Mutations in a minibinder designed against a Rad52/22 repair protein

The target is the Rad52/22 double-strand break repair protein from Thermaceae.

Target sequence: MANEVFERLAAPFPPDEVGWKVQATNRDRTRGLVVAYVDARTVLDRLDEVVGPEGWQDAYEVLADRETDKGRIVEVRCRLTILGTTKEDVGEGDTLKAAFSDALKRAAVKFGVGRYLYRLEKLWVPLKDGQIEEKTLAKLRELLT

Starting binder sequence: MLSKSEFLEKFVSFLRDNGIKFMFPGMNLYNVQIPKRQEKHFDKIKEFFEENGFEPEIIDEDDKTHFKIK

A model of the two together, with the target as the first chain:
């Protein structure tokens, strides 16, 4: 049934498959705003698990590739088809690979994959040398259980 | 000599600069798909590969052609 497929696509990931990264820091870099994410490989594995490798297709189109004062910006559209339904989104990055990965993840969110991670409250956590300490990571993982 | 990734960057720029529609049918950046209705550009694409020291692996399908970078 289509509802069962979307429920399985949207199912939470095990906490050890979820990464955490610093999105922003305070001025002296002692605290950081952290976000949860899954990498593109984890998204692809979920697609294979739920609908099989023949049950989905992806395709990518470069929309922009330019240099700015703050670095290179590459924008990519991903069209993701799952069991005949196509959804698309645009990702960006400072390389083609990064833009492809971001676009895939964003398109997959429209099917529910990893969507719950986007609903997590924004968290400011202590940083050591600009990095998330292991004890802080352990606490963050508990939020996903 | 250009690396594979440096050549890909030049190839994408070449396609965009020449108004050639293209897409990537998956996460493999080294597989570029171009609609066959644009076959008038295929000789120019092959010349571009050769000029940069590359030979494409070409795979034809019904309505599109894949140019793979080895």
């Amino acid at each position: 049934m289509a509802n069962e497929v979307f429920e399985r696509l949207a199912a939470p990931f095990p906490p050890d498959e979820v990464g955490w990264k610093v999105q922003a820091t305070n001025r002296d870099r002692t605290r950081g705003l952290v976000v949860a994410y899954v990498d593109a490989r984890t998204v692809l594995d979920r697609l294979d698990e739920v609908v099989g490798p023949e049950g989905w297709q992806d395709a990518y189109e470069v929309l922009a590739d330019r240099e700015t004062d703050k670095g290179r910006i590459v924008e990519v559209r991903c069209r993701l088809t799952i069991l005949g339904t196509t959804k698309e989104d645009v990702g960006e990055g400072d390389t083609l690979k990064a833009a492809f990965s971001d676009a895939l993840k964003r398109a997959a969110v429209k099917f529910g994959v990893g969507r719950y991670l986007y609903r997590l409250e924004k968290l400011w956590v202590p940083l050591k040398d600009g990095q998330i300490e292991e004890k802080t990571l352990a606490k963050l993982r508990e939020l996903l259980t | 000599m250009l690396s594979k990734s440096e050549f890909l960057e030049k190839f994408v720029s070449f396609l965009r600069d020449n108004g050639i529609k293209f897409m990537f049918p998956g996460m493999n950046l080294y597989n570029v798909q171009i609609p066959k209705r644009q076959e008038k550009h295929f000789d120019k694409i092959k010349e571009f590969f050769e000029e940069n020291g590359f030979e494409p692996e070409i795979i034809d399908e019904d309505d599109k052609t894949h140019f793979k970078i080895k």

All structures and binding outcomes described here are computed, and none comes from an experiment.

Trial 1. L8Y, E9N and R16P alter the binder's first helix. Leu8 and Glu9 rest on target Leu96, and Glu9 forms a salt bridge with target Arg72 while lying near the like-charged Asp65. Binder Arg16 touches target Val62 and hydrogen-bonds to its backbone. Predicted affinity is far lower than for the parent sequence, the best design so far. No reliable binding mode emerges. Proline may distort the helix, although the mutations cannot be judged separately.

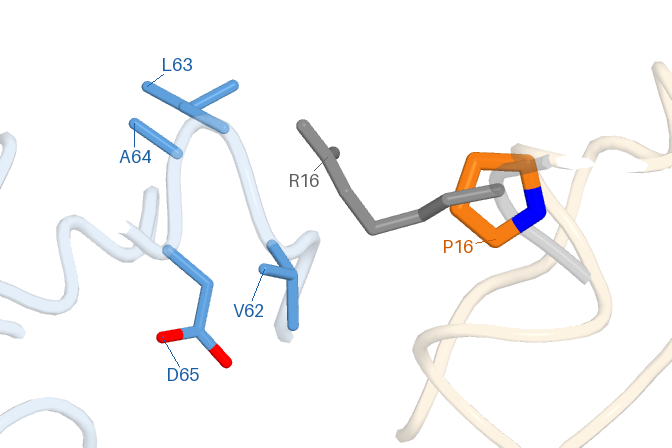
R16P near target Val62 and Asp65, with the variant overlaid on the earlier pose (old side chain gray, new orange, target residues blue). In every panel, a dashed line is a polar contact in that particular model; the text goes by what most predictions agree on, which may be fewer bonds.

Trial 2. R16K and F22W replace binder residues that contact target Val62, while L29A shortens a loop residue lying against target Lys97 and Phe100. The combination is computed to be strongly unfavorable. The binder's placement becomes uncertain, possibly because the hydrophobic fit is disturbed on both the target's strand and its helix.

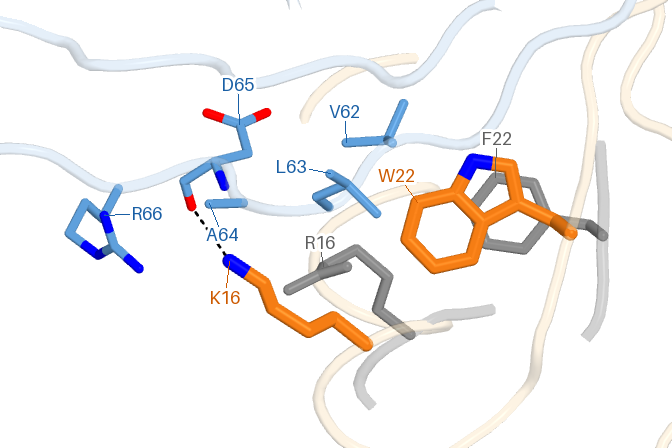
R16K and F22W beside target Val62 to Arg66.

Trial 3. F24D and G26A fall in the binder's loop. Phe24 contacts target Tyr60 and Phe100, and the backbones of Phe24 and Gly26 hydrogen-bond to those of target Tyr60 and Asp58, respectively. Predicted affinity drops sharply. The model finds no dependable pose. Aspartate probably suits this aromatic patch poorly, and alanine may restrict the loop's conformation.

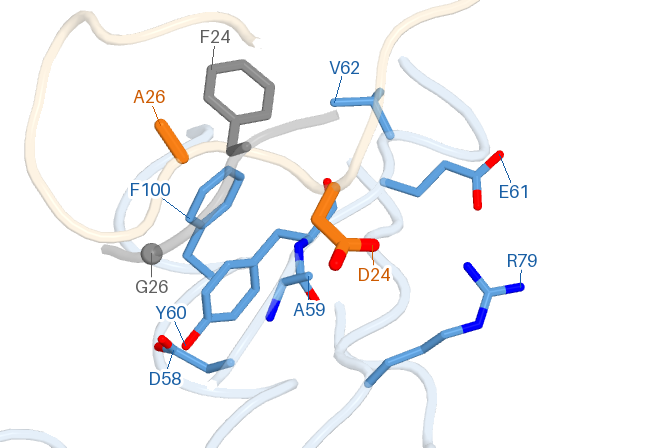
F24D and G26A near target Asp58, Tyr60 and Phe100, with the variant overlaid on the earlier pose.

Trial 4. V12M enlarges a binder helix residue that grazes target Leu96, and R16L removes the arginine bonded to target Val62. Predicted affinity is lower. Met12 leans on Leu96, and Leu16 on target Asp65, without the hydrogen bond. Binder Lys21 and Met23 reach target Glu61, Phe24 trades target Tyr60 for Val62, and Leu8 leaves Leu96, suggesting a shift into a poorer fit.

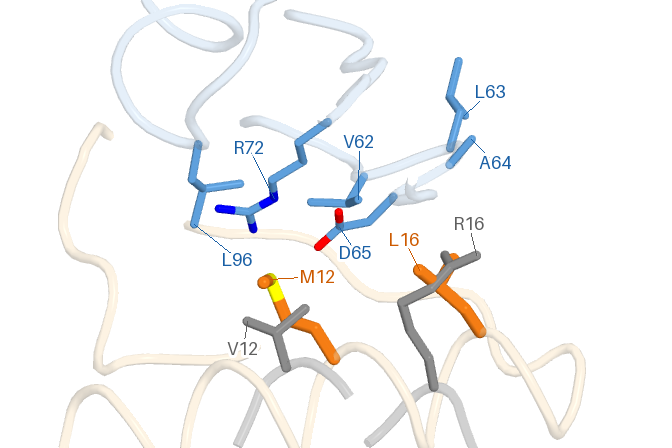
R16L and V12M near target Val62, Asp65 and Leu96.

Trial 5. E9A removes the binder's carboxylate partner for target Arg72, and F24S removes the ring lying against target Tyr60 and Phe100. Together they are computed to be highly unfavorable. No convincing complex is modelled; the loss of charge pairing, nonpolar burial or both could be responsible.

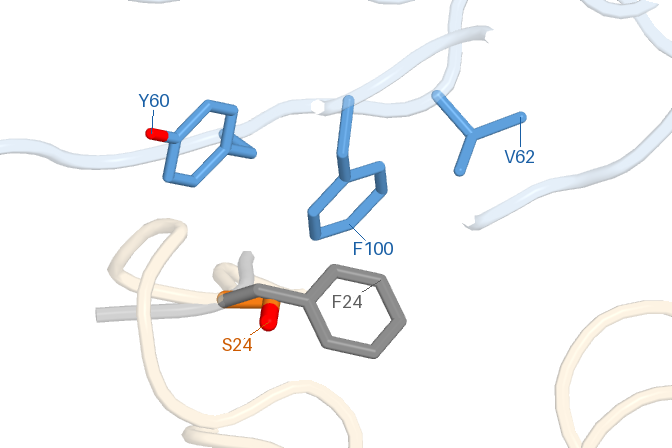
F24S near target Tyr60, Val62 and Phe100, with the variant overlaid on the earlier pose.

Trial 6. M23I places a branched side chain in the binder's loop, where methionine rests on target Ala59. Predicted affinity is higher, and the variant becomes the parent sequence. Ile23 only brushes target Ala59 and Tyr60, and binder Phe24 loses its packing against Tyr60, so the contacts do not explain the gain. Branching at the beta carbon may favor the extended backbone that pairs with the target strand.

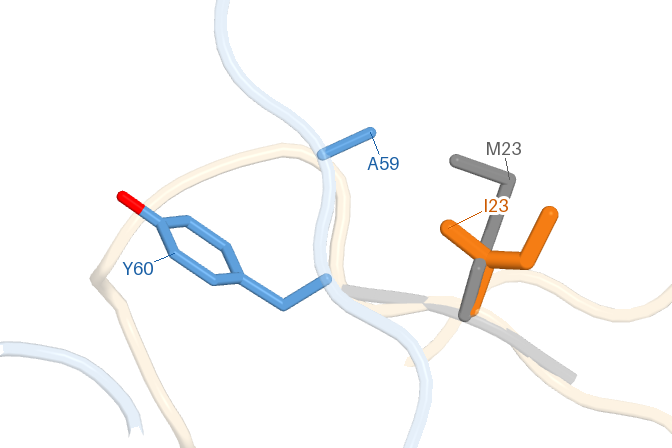
M23I beside target Ala59 and Tyr60.

Trial 7. V12A, F24H and L29F change binder residues facing a target helix: Val12 skims Leu96, Phe24 meets Phe100, and Leu29 touches Leu96, Lys97 and Phe100. The result is much lower predicted affinity. The pose is unresolved. Histidine retains a ring but is more polar, and the size changes at the other positions may also spoil the fit.

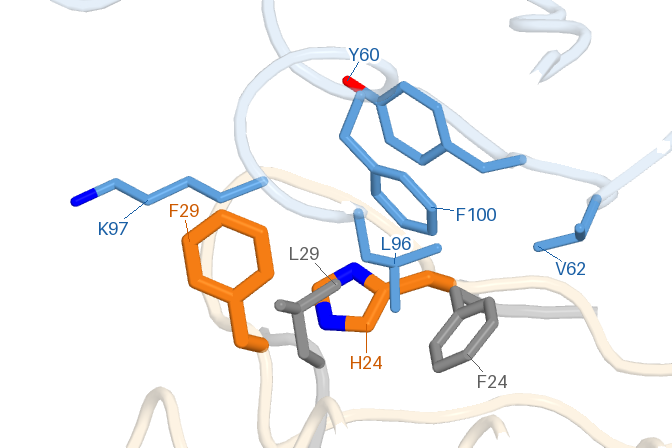
F24H and L29F near target Tyr60, Leu96 and Phe100.

Trial 8. S13R, R16L and K68I are combined. Binder Ser13, in the first helix, and Lys68, in the third strand, have no persistent target contact, while Arg16 hydrogen-bonds to target Val62 and touches Val62 and Ala64. This set is computed to be favorable and is carried forward. Arg13 forms salt bridges with target Asp65 and Glu67, despite the nearby Arg72. Leu16 covers target Val62, Ala64 and Asp65, binder Val12 settles onto target Val62 and Leu96, and Ile68 makes no steady contact. Because R16L also appears in trial 4, the new charge pairing is a plausible but unisolated source of the gain.

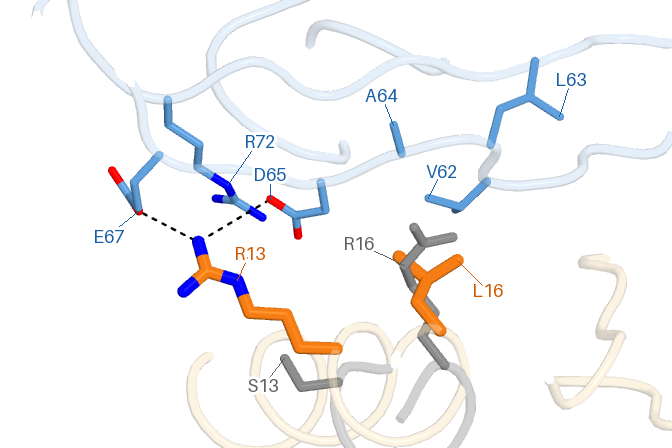
R16L and S13R near target Val62, Asp65, Glu67 and Arg72.

Trial 9. V12M, F24V and G26V affect binder Val12, which contacts target Val62 and Leu96; Phe24, which contacts target Val62 and Phe100; and Gly26, whose backbone bonds to target Asp58. Predicted affinity falls far below that of the parent sequence. No trustworthy pose is obtained. Valine may be too small at position 24 and too bulky at position 26.

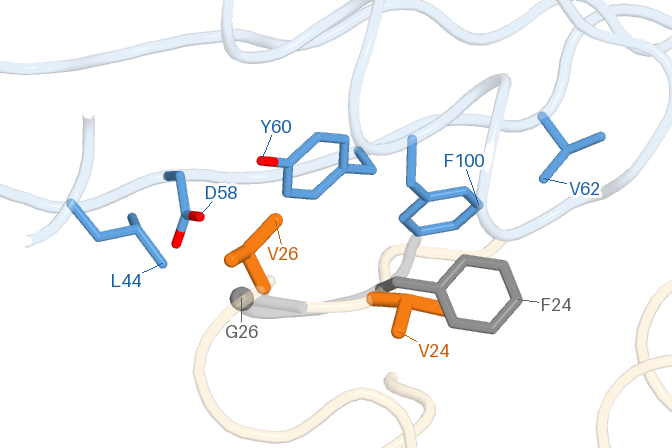
F24V and G26V near target Asp58, Tyr60, Val62 and Phe100.

Trial 10. E9N neutralizes the binder's partner for target Arg72, and L16Y enlarges the residue covering target Val62, Ala64 and Asp65. The pair is computed to be very unfavorable. Asn9 holds Arg72 by a hydrogen bond alone, Tyr16 packs only against Ala64, and binder Phe24 slips off Val62. Weaker charge attraction and poorer packing may both contribute.

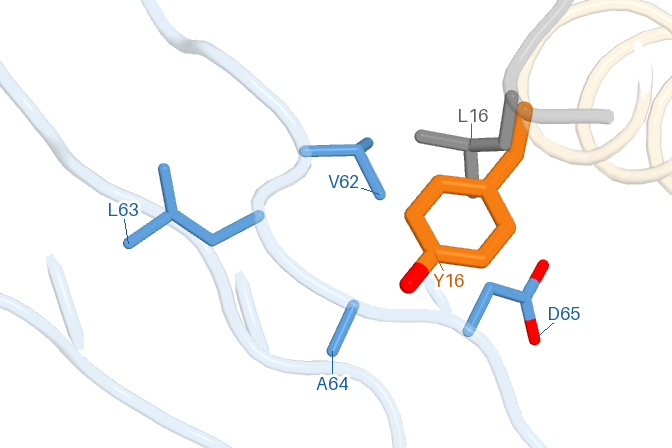
L16Y beside target Val62 to Asp65.

Trial 11. M27V shortens a binder loop residue that reaches target Tyr60, Phe100, Ser101 and Leu104. This mutation alone leaves predicted affinity much lower. Val27 retains only Tyr60. Methionine's length and flexibility appear necessary to span the gap between the target's strand and helix.

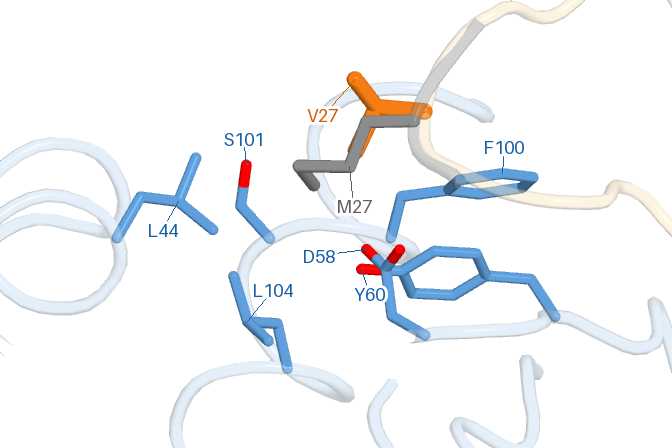
M27V near target Tyr60, Phe100, Ser101 and Leu104.

Trial 12. L8A trims a binder helix residue resting on target Leu96, and N31I replaces a residue in the binder's first strand that has no regular target contact. Predicted affinity rises, and both mutations enter the parent sequence. Neither new side chain engages the target steadily. Binder Leu29 gains contact with Leu96, Glu9 moves away from target Asp65, and Leu16 loosens from target Val62 and Ala64. A small repositioning that eases charge repulsion may account for the gain.

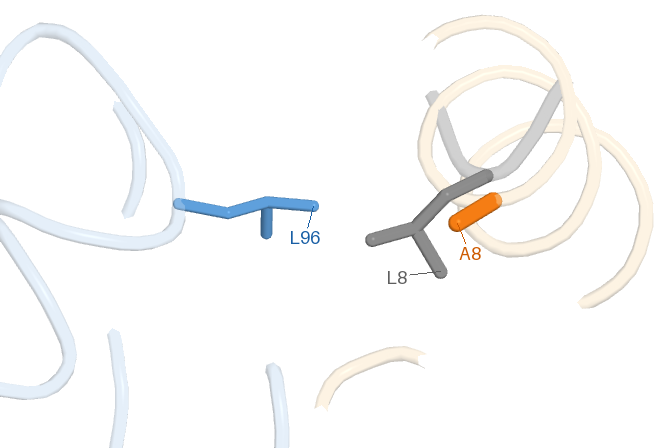
L8A beside target Leu96.

Trial 13. L29P replaces the binder loop leucine lying on target Leu96 and Phe100. The mutation is computed to be unfavorable. Pro29 touches target Lys97 instead. Added packing elsewhere, including binder Phe24 against target Tyr60, apparently cannot replace leucine's cover of the hydrophobic helix face.

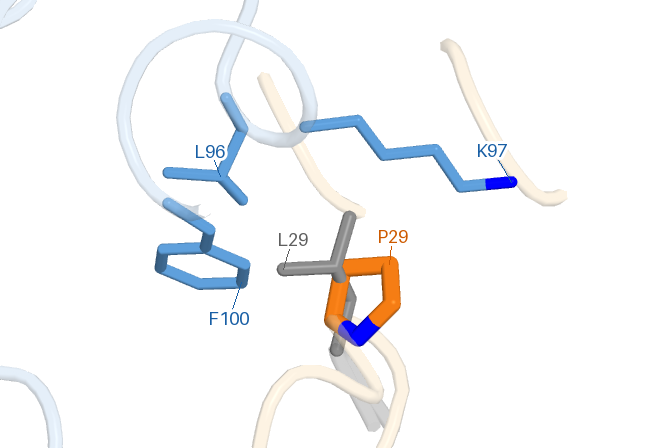
L29P near target Leu96, Lys97 and Phe100.

Trial 14. I23V, P25T and L29A all lie in the binder's loop. Ile23 lightly touches target Ala59 and Tyr60, Pro25 grazes target Asp58, and Leu29 contacts target Leu96 and Phe100. Predicted affinity is markedly lower. Val23 rests on Ala59, Thr25 still grazes Asp58, and Ala29 keeps only Phe100. Binder Glu9 bonds to the Leu96 backbone but again approaches target Asp65. Reduced packing and a looser loop are possible causes.

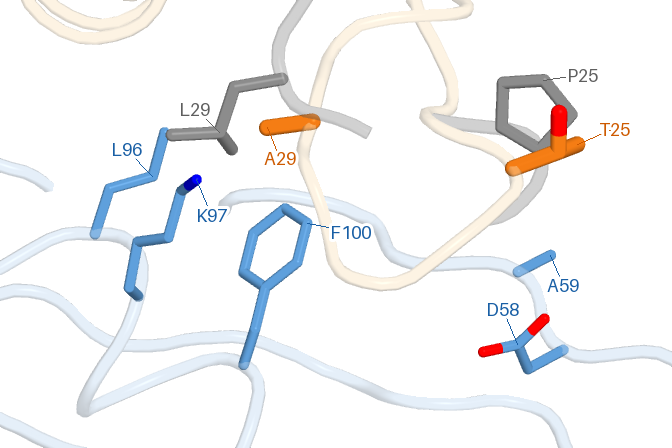
L29A and P25T near target Asp58, Leu96 and Phe100.

Trial 15. S5D adds a charge at a binder helix position with no lasting target contact, and L29P again replaces the leucine on target Leu96 and Phe100. The combination is computed to be strongly unfavorable. Neither new residue holds a contact, and binder Arg13 no longer packs against target Asp65. The loss exceeds that with L29P alone, suggesting an added cost from Asp5 that its contacts do not explain.

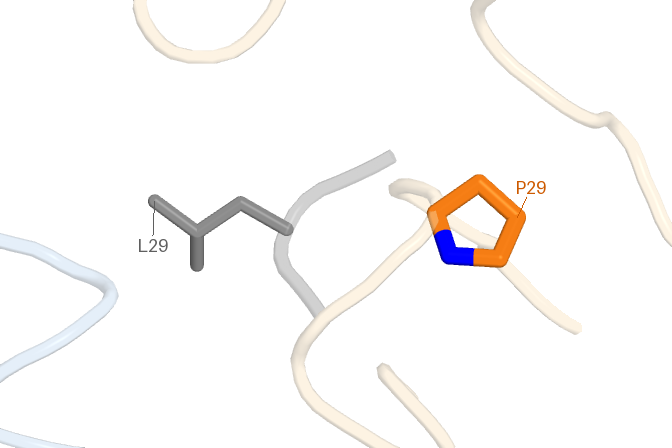
L29P with the old binder overlaid on the new pose, where no target residue is close enough to be drawn.

Trial 16. L16R restores the binder's original arginine where leucine now only skims target Val62, Ala64 and Asp65, and P56Y changes a binder loop residue without steady target contact. Predicted affinity decreases. Arg16 regains its hydrogen bond to Val62 and Tyr56 makes no stable contact, but binder Phe24 leaves Val62 and Leu29 leaves target Leu96 and Phe100. The lost packing may outweigh the recovered bond.

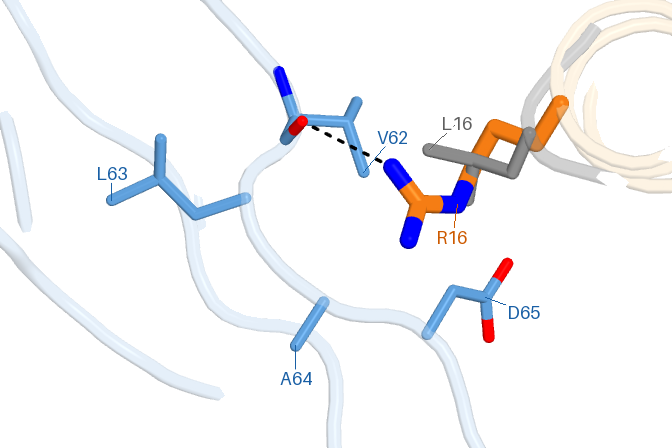
L16R beside target Val62 to Asp65.

The best design is that of trial 12, carrying L8A, S13R, R16L, M23I, N31I and K68I. Its interface is modelled with confidence, and its predicted affinity is far higher than that of the starting binder.

Final binder sequence: MLSKSEFAEKFVRFLLDNGIKFIFPGMNLYIVQIPKRQEKHFDKIKEFFEENGFEPEIIDEDDKTHFIIK

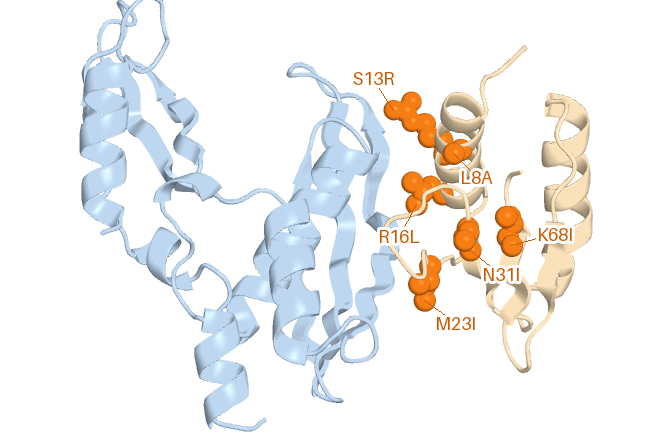
The final complex, with the target pale blue, the binder pale orange and side chains that differ from the start as orange spheres.

The predictions favor a binder that pairs its loop backbone with the target strand at Tyr60 and covers the neighboring hydrophobic surface. The clearest side-chain preferences are a long, flexible methionine at binder position 27, reaching target Tyr60, Phe100 and Ser101, and leucine at 29, on target Leu96 and Phe100. Isoleucine is preferred to methionine at 23. Combined mutations also support keeping Phe24 on target Val62 and Phe100, a compact Val12 on Val62 and Leu96, Phe22 on Val62, and glycine at 26. Beside this patch, the favored charges are binder Glu9 opposite target Arg72 and binder Arg13 opposite target Asp65 and Glu67, with leucine accepted at 16. The predictions argue against shortening residue 27, placing proline at 29 and, less directly, using small or polar residues at 24, removing the charge at 9 or placing proline in the first helix.